Scientist: The target is an HTH cro/C1-type domain-containing protein, with this sequence: MKSLKQFKEEQMKDADFVKEYEDIQPELDVIRAIVEARTSQNMTQKELAERTGINQADISKLENGTRNPSVNLLKRLAEGMGMALKIEFVPKQNI

The starting minibinder is: MKLEEFIEKTEELIRKHLPEEDFPAPIIEKPEKGKNVVFEIGKLNLMINVDRPNAVLLLPREGKEISEETEEKALKLYDEVEKLHKKYIEEQ

Backbone model:
Amino acid sequence: MKSLKQFKEEQMKDADFVKEYEDIQPELDVIRAIVEARTSQNMTQKELAERTGINQADISKLENGTRNPSVNLLKRLAEGMGMALKIEFVPKQNI
Amino acid sequence: MKLEEFIEKTEELIRKHLPEEDFPAPIIEKPEKGKNVVFEIGKLNLMINVDRPNAVLLLPREGKEISEETEEKALKLYDEVEKLHKKYIEEQ
């Protein structure tokens, strides 16, 4: 049976699939940030919908990755959660 | 089997091998080739392209270290997901 280390090396050999994995990481990070921010404020999706005027179903779709949010939508979500929105671009490999 | 059933069976495998990890509903993403189903399972990401053979990745999240115990469980999960995925692909 292979070790996970050997599996990681074998998995990384499919460059196209690895690139797809890397390309979706920023989208996953946004979703993760939304979910963590909402739960950190002890808010349900329904409460966030009420505060923002965004349909609860749309919040659910954002959190399960079926929609990419616009910057304007992120600003509305942050305001509804009582939080500030900050976006950073970081260099690859140097960090 | 259908995609919904594949996802449900994958979730059962995750609960079987990593029972202490909560995980949200998977993200379904449509790259140019097929569909990717992505699970965030604690410190691990499981990504499966359901339209391509041999397209299963199970990796720790960015820079995360996992214990040997978790690694052993992840390897068993990966093996079973790979078998399920192969069966799904063959049935399409």

Colleague: All structures and binding outcomes here are computed predictions, with no experiments behind them.

Scientist: If Leu58Ile/Arg61Lys goes into the binder, is the complex more or less stable?

Colleague: It is predicted to be about equally stable. Binder position 58 loses its backbone hydrogen bond to target Gln11, while Lys61 avoids the arginine's close approach to the similarly charged target Arg32. Binder Asn45 also gains a hydrogen bond to target Gln25. Gains and losses may cancel, and the start remains the running best.

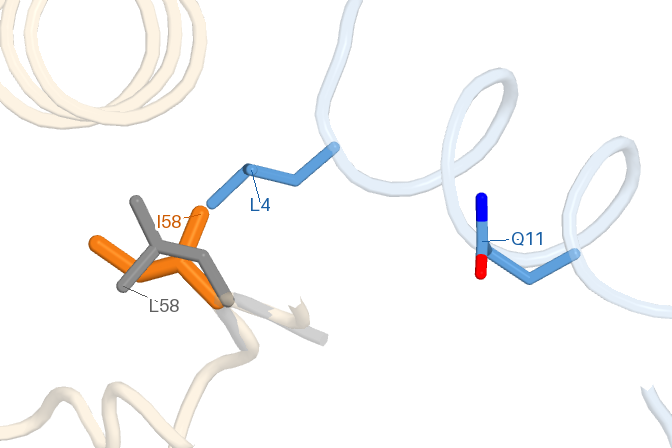
Leu58Ile is shown with the old side chain in gray, the new one in orange, and target Leu4 and Gln11 in blue. The close-ups each come from a single predicted structure, whose polar contacts are dashed; only those that persist from model to model count as bonds in the text.

Scientist: Does Ile27Tyr/Pro60Trp give stronger binding than the running best?

Colleague: No, predicted binding weakens. Binder Ile27 originally rests against target Leu28, Ile31 and Gly65, while Pro60 only grazes the target. The mutant cannot be placed reliably, so contacts offer no explanation, and neither bulky ring can be singled out.

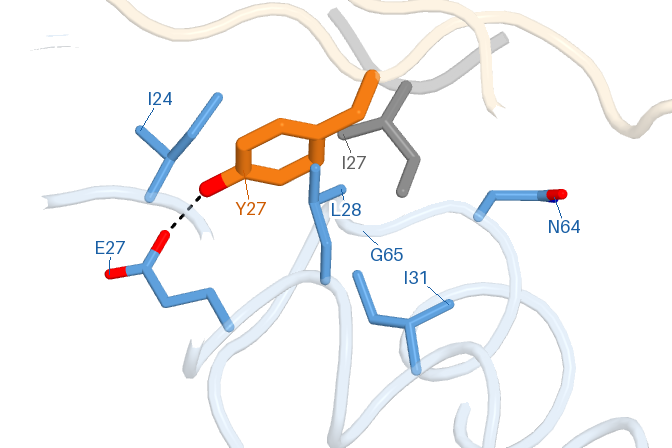
Ile27Tyr is shown with target residues including Leu28, Ile31 and Gly65.

Scientist: Would you expect Ala55Ser to destabilise the complex?

Colleague: No, predicted stability stays the same. Either side chain in this binder loop touches target Phe17, so a small added hydroxyl seems to be tolerated without helping.

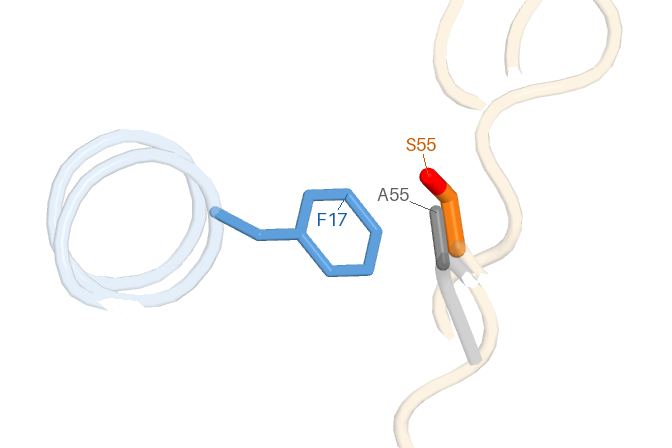
Ala55Ser appears beside target Phe17.

Scientist: With Ile27Pro/Glu40Tyr, is the complex more or less stable?

Colleague: About equally stable, by prediction. Binder Pro27 gives up the isoleucine's contacts, but neighbouring Ile28 takes over target Leu28 and Ile31. Binder Tyr40 trades a salt bridge with target Arg32 for packing against it and a hydrogen bond to the target's Leu28 backbone. The new contacts apparently compensate.

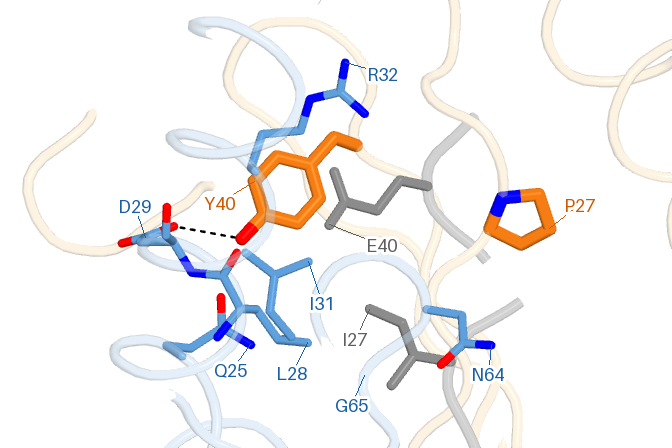
Ile27Pro/Glu40Tyr is shown with target residues including Leu28, Ile31 and Arg32.

Scientist: Does Arg61Lys alone strengthen binding?

Colleague: No, computed binding matches the running best. Lysine keeps this binder loop's positive charge near target Arg32, so any repulsion presumably persists.

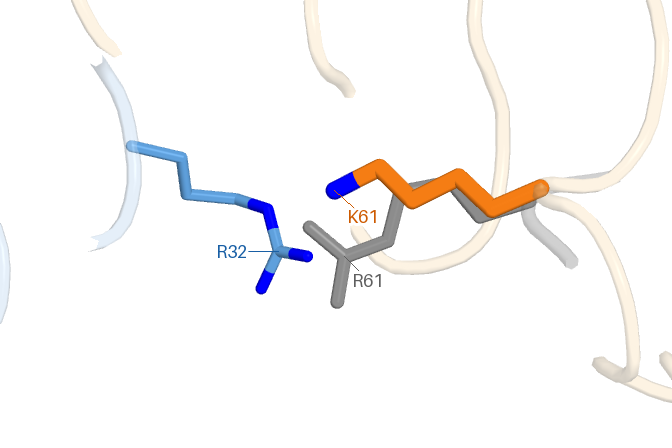
Arg61Lys appears with target Arg32.

Scientist: Would Leu58Ile/Leu59Val destabilise the complex?

Colleague: No, stability is expected to hold. On the binder's fourth strand, Ile58 keeps the backbone hydrogen bond to target Gln11 and adds contact with target Phe7. The shorter Val59 still reaches target Tyr21 but loses target Lys8, which looks like an even trade.

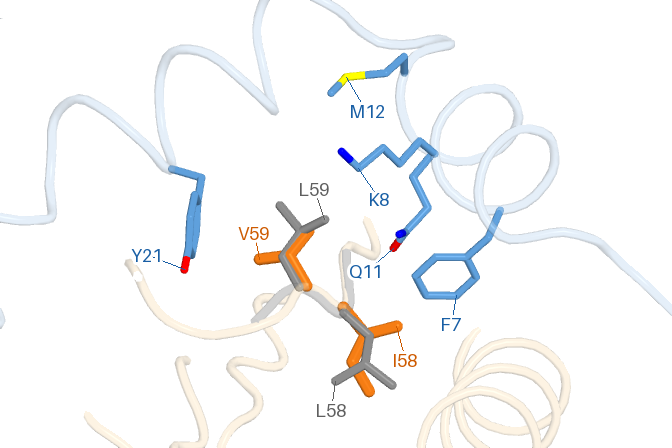
Leu58Ile/Leu59Val is shown with target Phe7, Lys8, Gln11, Met12 and Tyr21.

Scientist: If Ala55Phe goes in, is the complex more or less stable?

Colleague: Less stable, in the prediction. Alanine and serine both fit against target Phe17, so a large ring may lack room. That is only an inference, because the mutant has no dependable modelled arrangement.

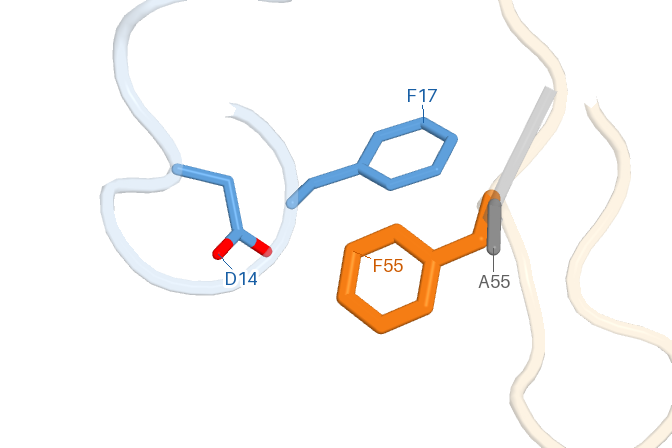
Ala55Phe appears with target Asp14 and Phe17.

Scientist: Does Ile27Phe/Tyr78Phe bring stronger binding?

Colleague: No, predicted binding is much the same. Binder Phe27 keeps target Leu28 and Gly65 but loses Ile31. On the binder's second helix, Phe78 lacks the hydroxyl and keeps target Phe7 while losing Gln11. These losses seem affordable, and the start is still the running best.

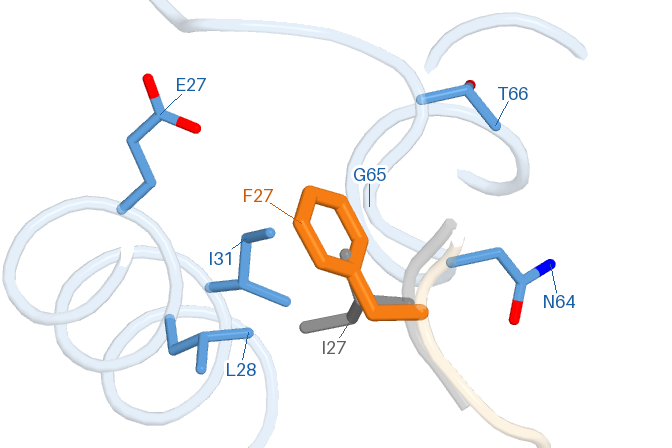
Ile27Phe is shown with target residues including Leu28, Ile31 and Gly65.

Scientist: Would you expect Pro24Phe/Asn45Asp to destabilise the complex?

Colleague: No, it is predicted to be far more stable, and this becomes the running best. Binder Pro24 has no lasting contact, whereas Phe24 lies against target Arg32 and Val35. Binder Asp45 keeps the packing against target Tyr21 and adds a hydrogen bond, as suits a carboxylate near a tyrosine hydroxyl. Binder Ile27 also pairs its backbone with target Asn64. Both added burial and polar bonding could contribute, but this step cannot separate the mutations.

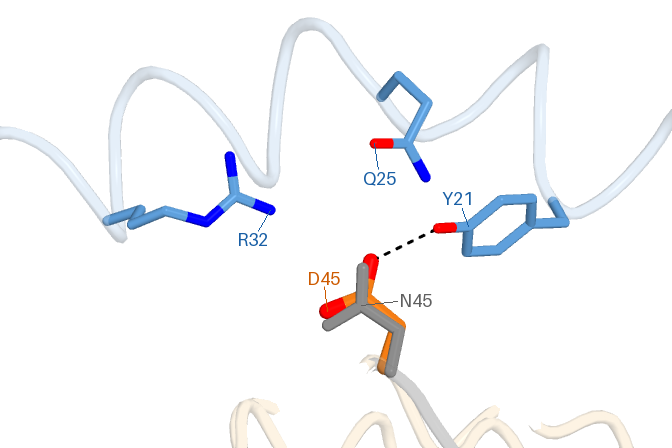
Asn45Asp is shown with target Tyr21, Gln25 and Arg32.

Scientist: On that background, does Pro26Gln make the complex more or less stable?

Colleague: Less stable, as modelled. Glutamine keeps the proline's contacts with target Ile31 and Asn64 and adds Leu28, but binder Phe24 loses target Val35. A longer side chain may shift the binder's first strand unfavorably.

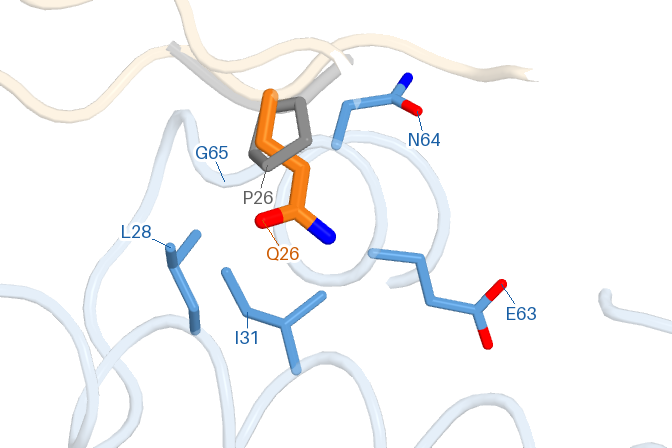
Pro26Gln appears with target residues including Leu28, Ile31 and Asn64.

Scientist: Does Pro26Leu bind more strongly than the running best?

Colleague: No, predicted binding weakens. Leucine touches the same target residues as glutamine, and binder Phe24 again loses target Val35, while binder Val38 loses target Leu28. Since polar and nonpolar replacements fare alike, size is a plausible cause.

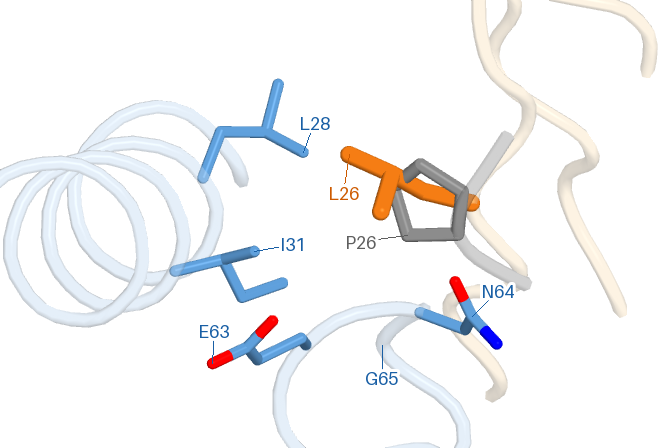
Pro26Leu is shown with target residues including Leu28, Ile31 and Asn64.

Scientist: Would Asn54Lys destabilise the complex?

Colleague: No, computed stability is about the same. Either residue in this binder loop only brushes target Asp14, so the added positive charge finds no salt bridge.

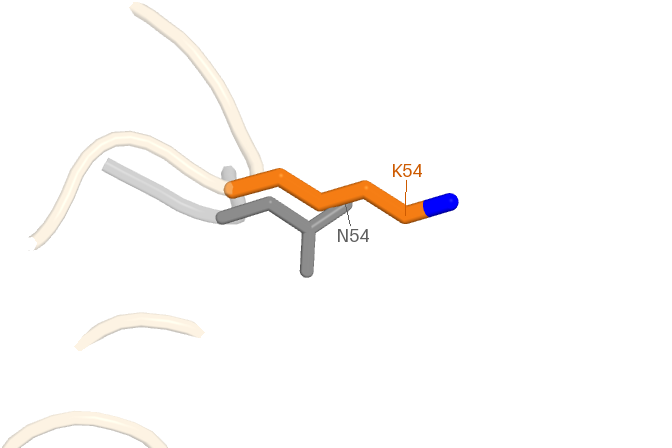
Asn54Lys is shown with no target residue near enough to draw.

Scientist: With Asn36Tyr, is the complex more or less stable?

Colleague: It is predicted to be equally stable. Tyrosine on the binder's second strand preserves the hydrogen bond to target Glu20 and also leans against it. Binder Met47 meanwhile exchanges target Glu20 for Ile24, so packing seems merely redistributed.

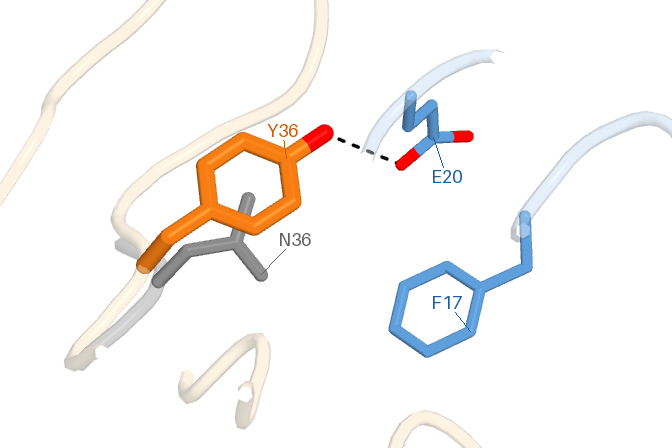
Asn36Tyr appears with target Phe17 and Glu20.

Scientist: Does Pro26Ala/Glu71Leu bring stronger binding?

Colleague: Yes, stronger binding is predicted, and both mutations join the running best. Binder Ala26 keeps target Asn64 but releases Ile31. On the binder's second helix, Glu71 touches only target Leu4, whereas Leu71 reaches target Ser3, Leu4 and Phe7. Leucine plausibly suits this largely nonpolar patch better than a charge does, though neither mutation is tested alone.

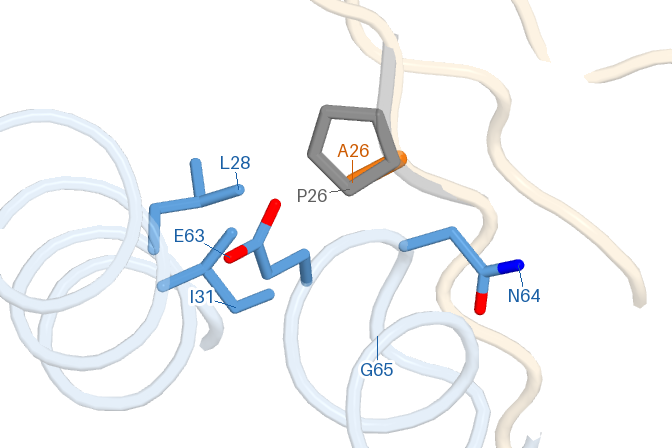
Pro26Ala is shown with target residues including Ile31 and Asn64.

Scientist: Would you expect Ala25Ser/Glu62Pro to destabilise the complex?

Colleague: No, expected stability stays about level. Binder position 25 skims target Glu63 and Asn64 before and after, and position 62 goes from no persistent contact to grazing target Tyr21. Both seem too peripheral to matter much.

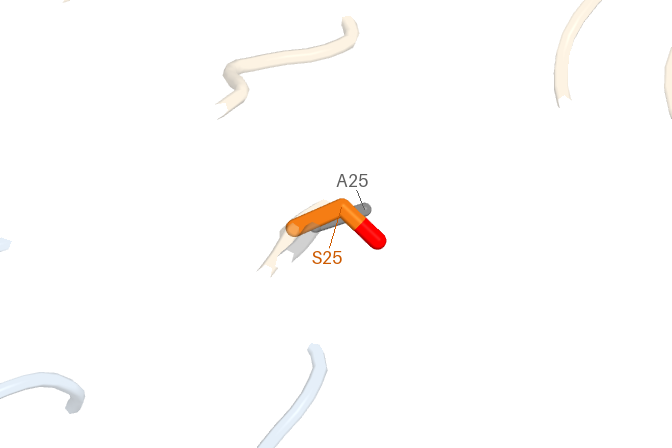
Ala25Ser appears with no target residue within drawing range.

Scientist: If Lys33His goes in, is the complex more or less stable?

Colleague: More stable, by prediction, so this step gives the new running best. Histidine keeps the lysine's contact with target Glu20 and extends to target Asp23. That aspartate also gains a salt bridge with binder Lys30, though the similarly charged binder Glu32 comes close. The ring may seat this edge better against the acidic target helix.

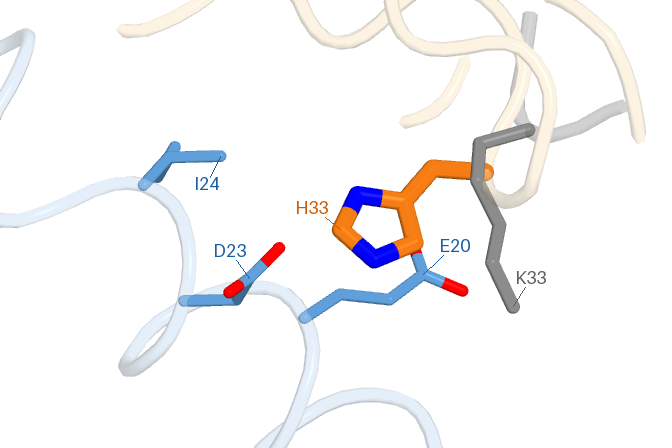
Lys33His is shown with target Glu20, Asp23 and Ile24.

Scientist: Does Arg52Pro/Leu58Asp strengthen binding?

Colleague: No, predicted binding is far weaker. Proline removes binder Arg52's salt bridge to target Glu20, and binder Asn36 loses its hydrogen bond there too. Binder Asp58 loses the backbone bond to target Gln11 and puts a charge against target Phe7, where leucine offers a nonpolar surface. Either mutation could be costly.

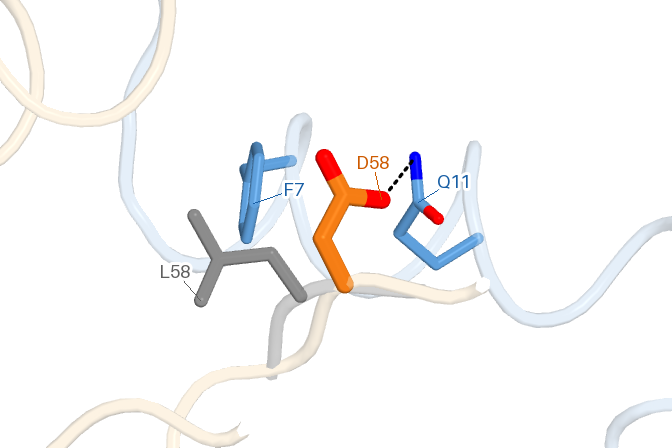
Leu58Asp appears with target Phe7 and Gln11.

Scientist: Would Asp45Trp/Leu71Gln destabilise the complex?

Colleague: Yes, a large destabilisation is predicted. Binder Trp45 spreads across target Tyr21, Leu28 and Arg32 but lacks the aspartate's hydrogen bond to Tyr21. Binder Gln71 bonds to the target's Leu4 backbone but gives up target Ser3 and Phe7. The new contacts apparently cannot replace the old, though the cost cannot be divided between the mutations.

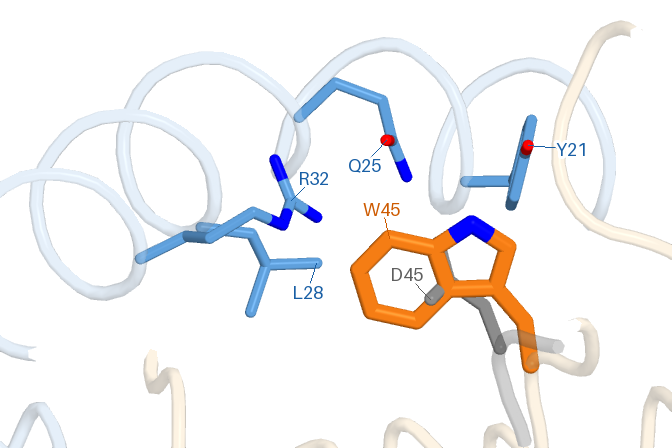
Asp45Trp is shown with target Tyr21, Gln25, Leu28 and Arg32.

Scientist: With Leu18Phe/His33Gly, is the complex more or less stable?

Colleague: Far less stable, as computed. Binder Gly33 loses the histidine's contact with target Asp23 and scarcely reaches target Glu20, and binder Lys30's salt bridge to Asp23 disappears. Glycine may also loosen the strand. Binder position 18 has no lasting target contact either way, but phenylalanine could affect the fold.

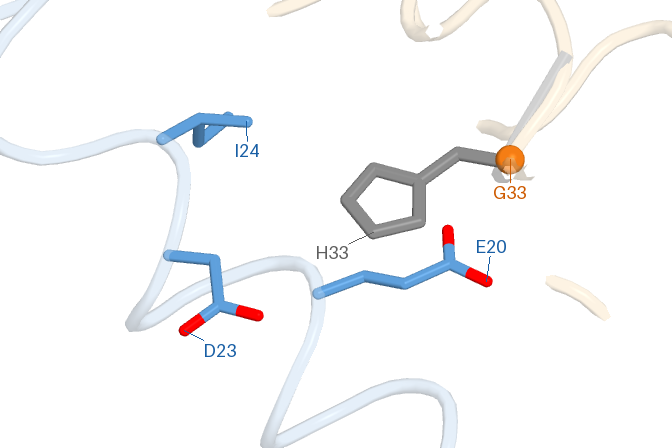
His33Gly appears with target Glu20, Asp23 and Ile24.

Scientist: Which design is best overall?

Colleague: The one carrying Pro24Phe/Pro26Ala/Lys33His/Asn45Asp/Glu71Leu, predicted to bind far better than the start: MKLEEFIEKTEELIRKHLPEEDFFAAIIEKPEHGKNVVFEIGKLDLMINVDRPNAVLLLPREGKEISEETLEKALKLYDEVEKLHKKYIEEQ

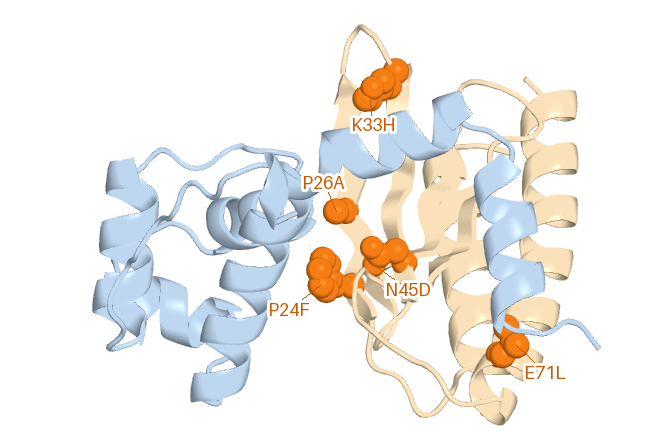
The whole final complex shows the target in pale blue, the binder in pale orange, and side chains that differ from the start as orange spheres.

Scientist: What does this target want from a binder?

Colleague: The predictions favor a nonpolar centre, with binder Met47, Leu57 and Leu59 covering the patch around target Phe17 and Tyr21, and binder Leu58, Leu71, Leu75 and Tyr78 gathered around target Phe7. They also favor an aromatic ring at binder position 24 against target Ile31, Arg32 and Val35, together with Asp45 bonding to target Tyr21. The evidence for positions 24, 45 and 71 comes from paired mutations.

Along the target's acidic helix, they favor binder His33 against Glu20 and Asp23, with binder Arg52 and Lys30 supplying salt bridges. Backbone hydrogen bonds tie binder positions 27 and 58 to target Asn64 and Gln11.

They favor keeping binder positions 26 and 55 small. Judging from paired mutations, they also argue against proline at 52, a charge at 58, bulk at 45, a polar residue at 71 and glycine at 33.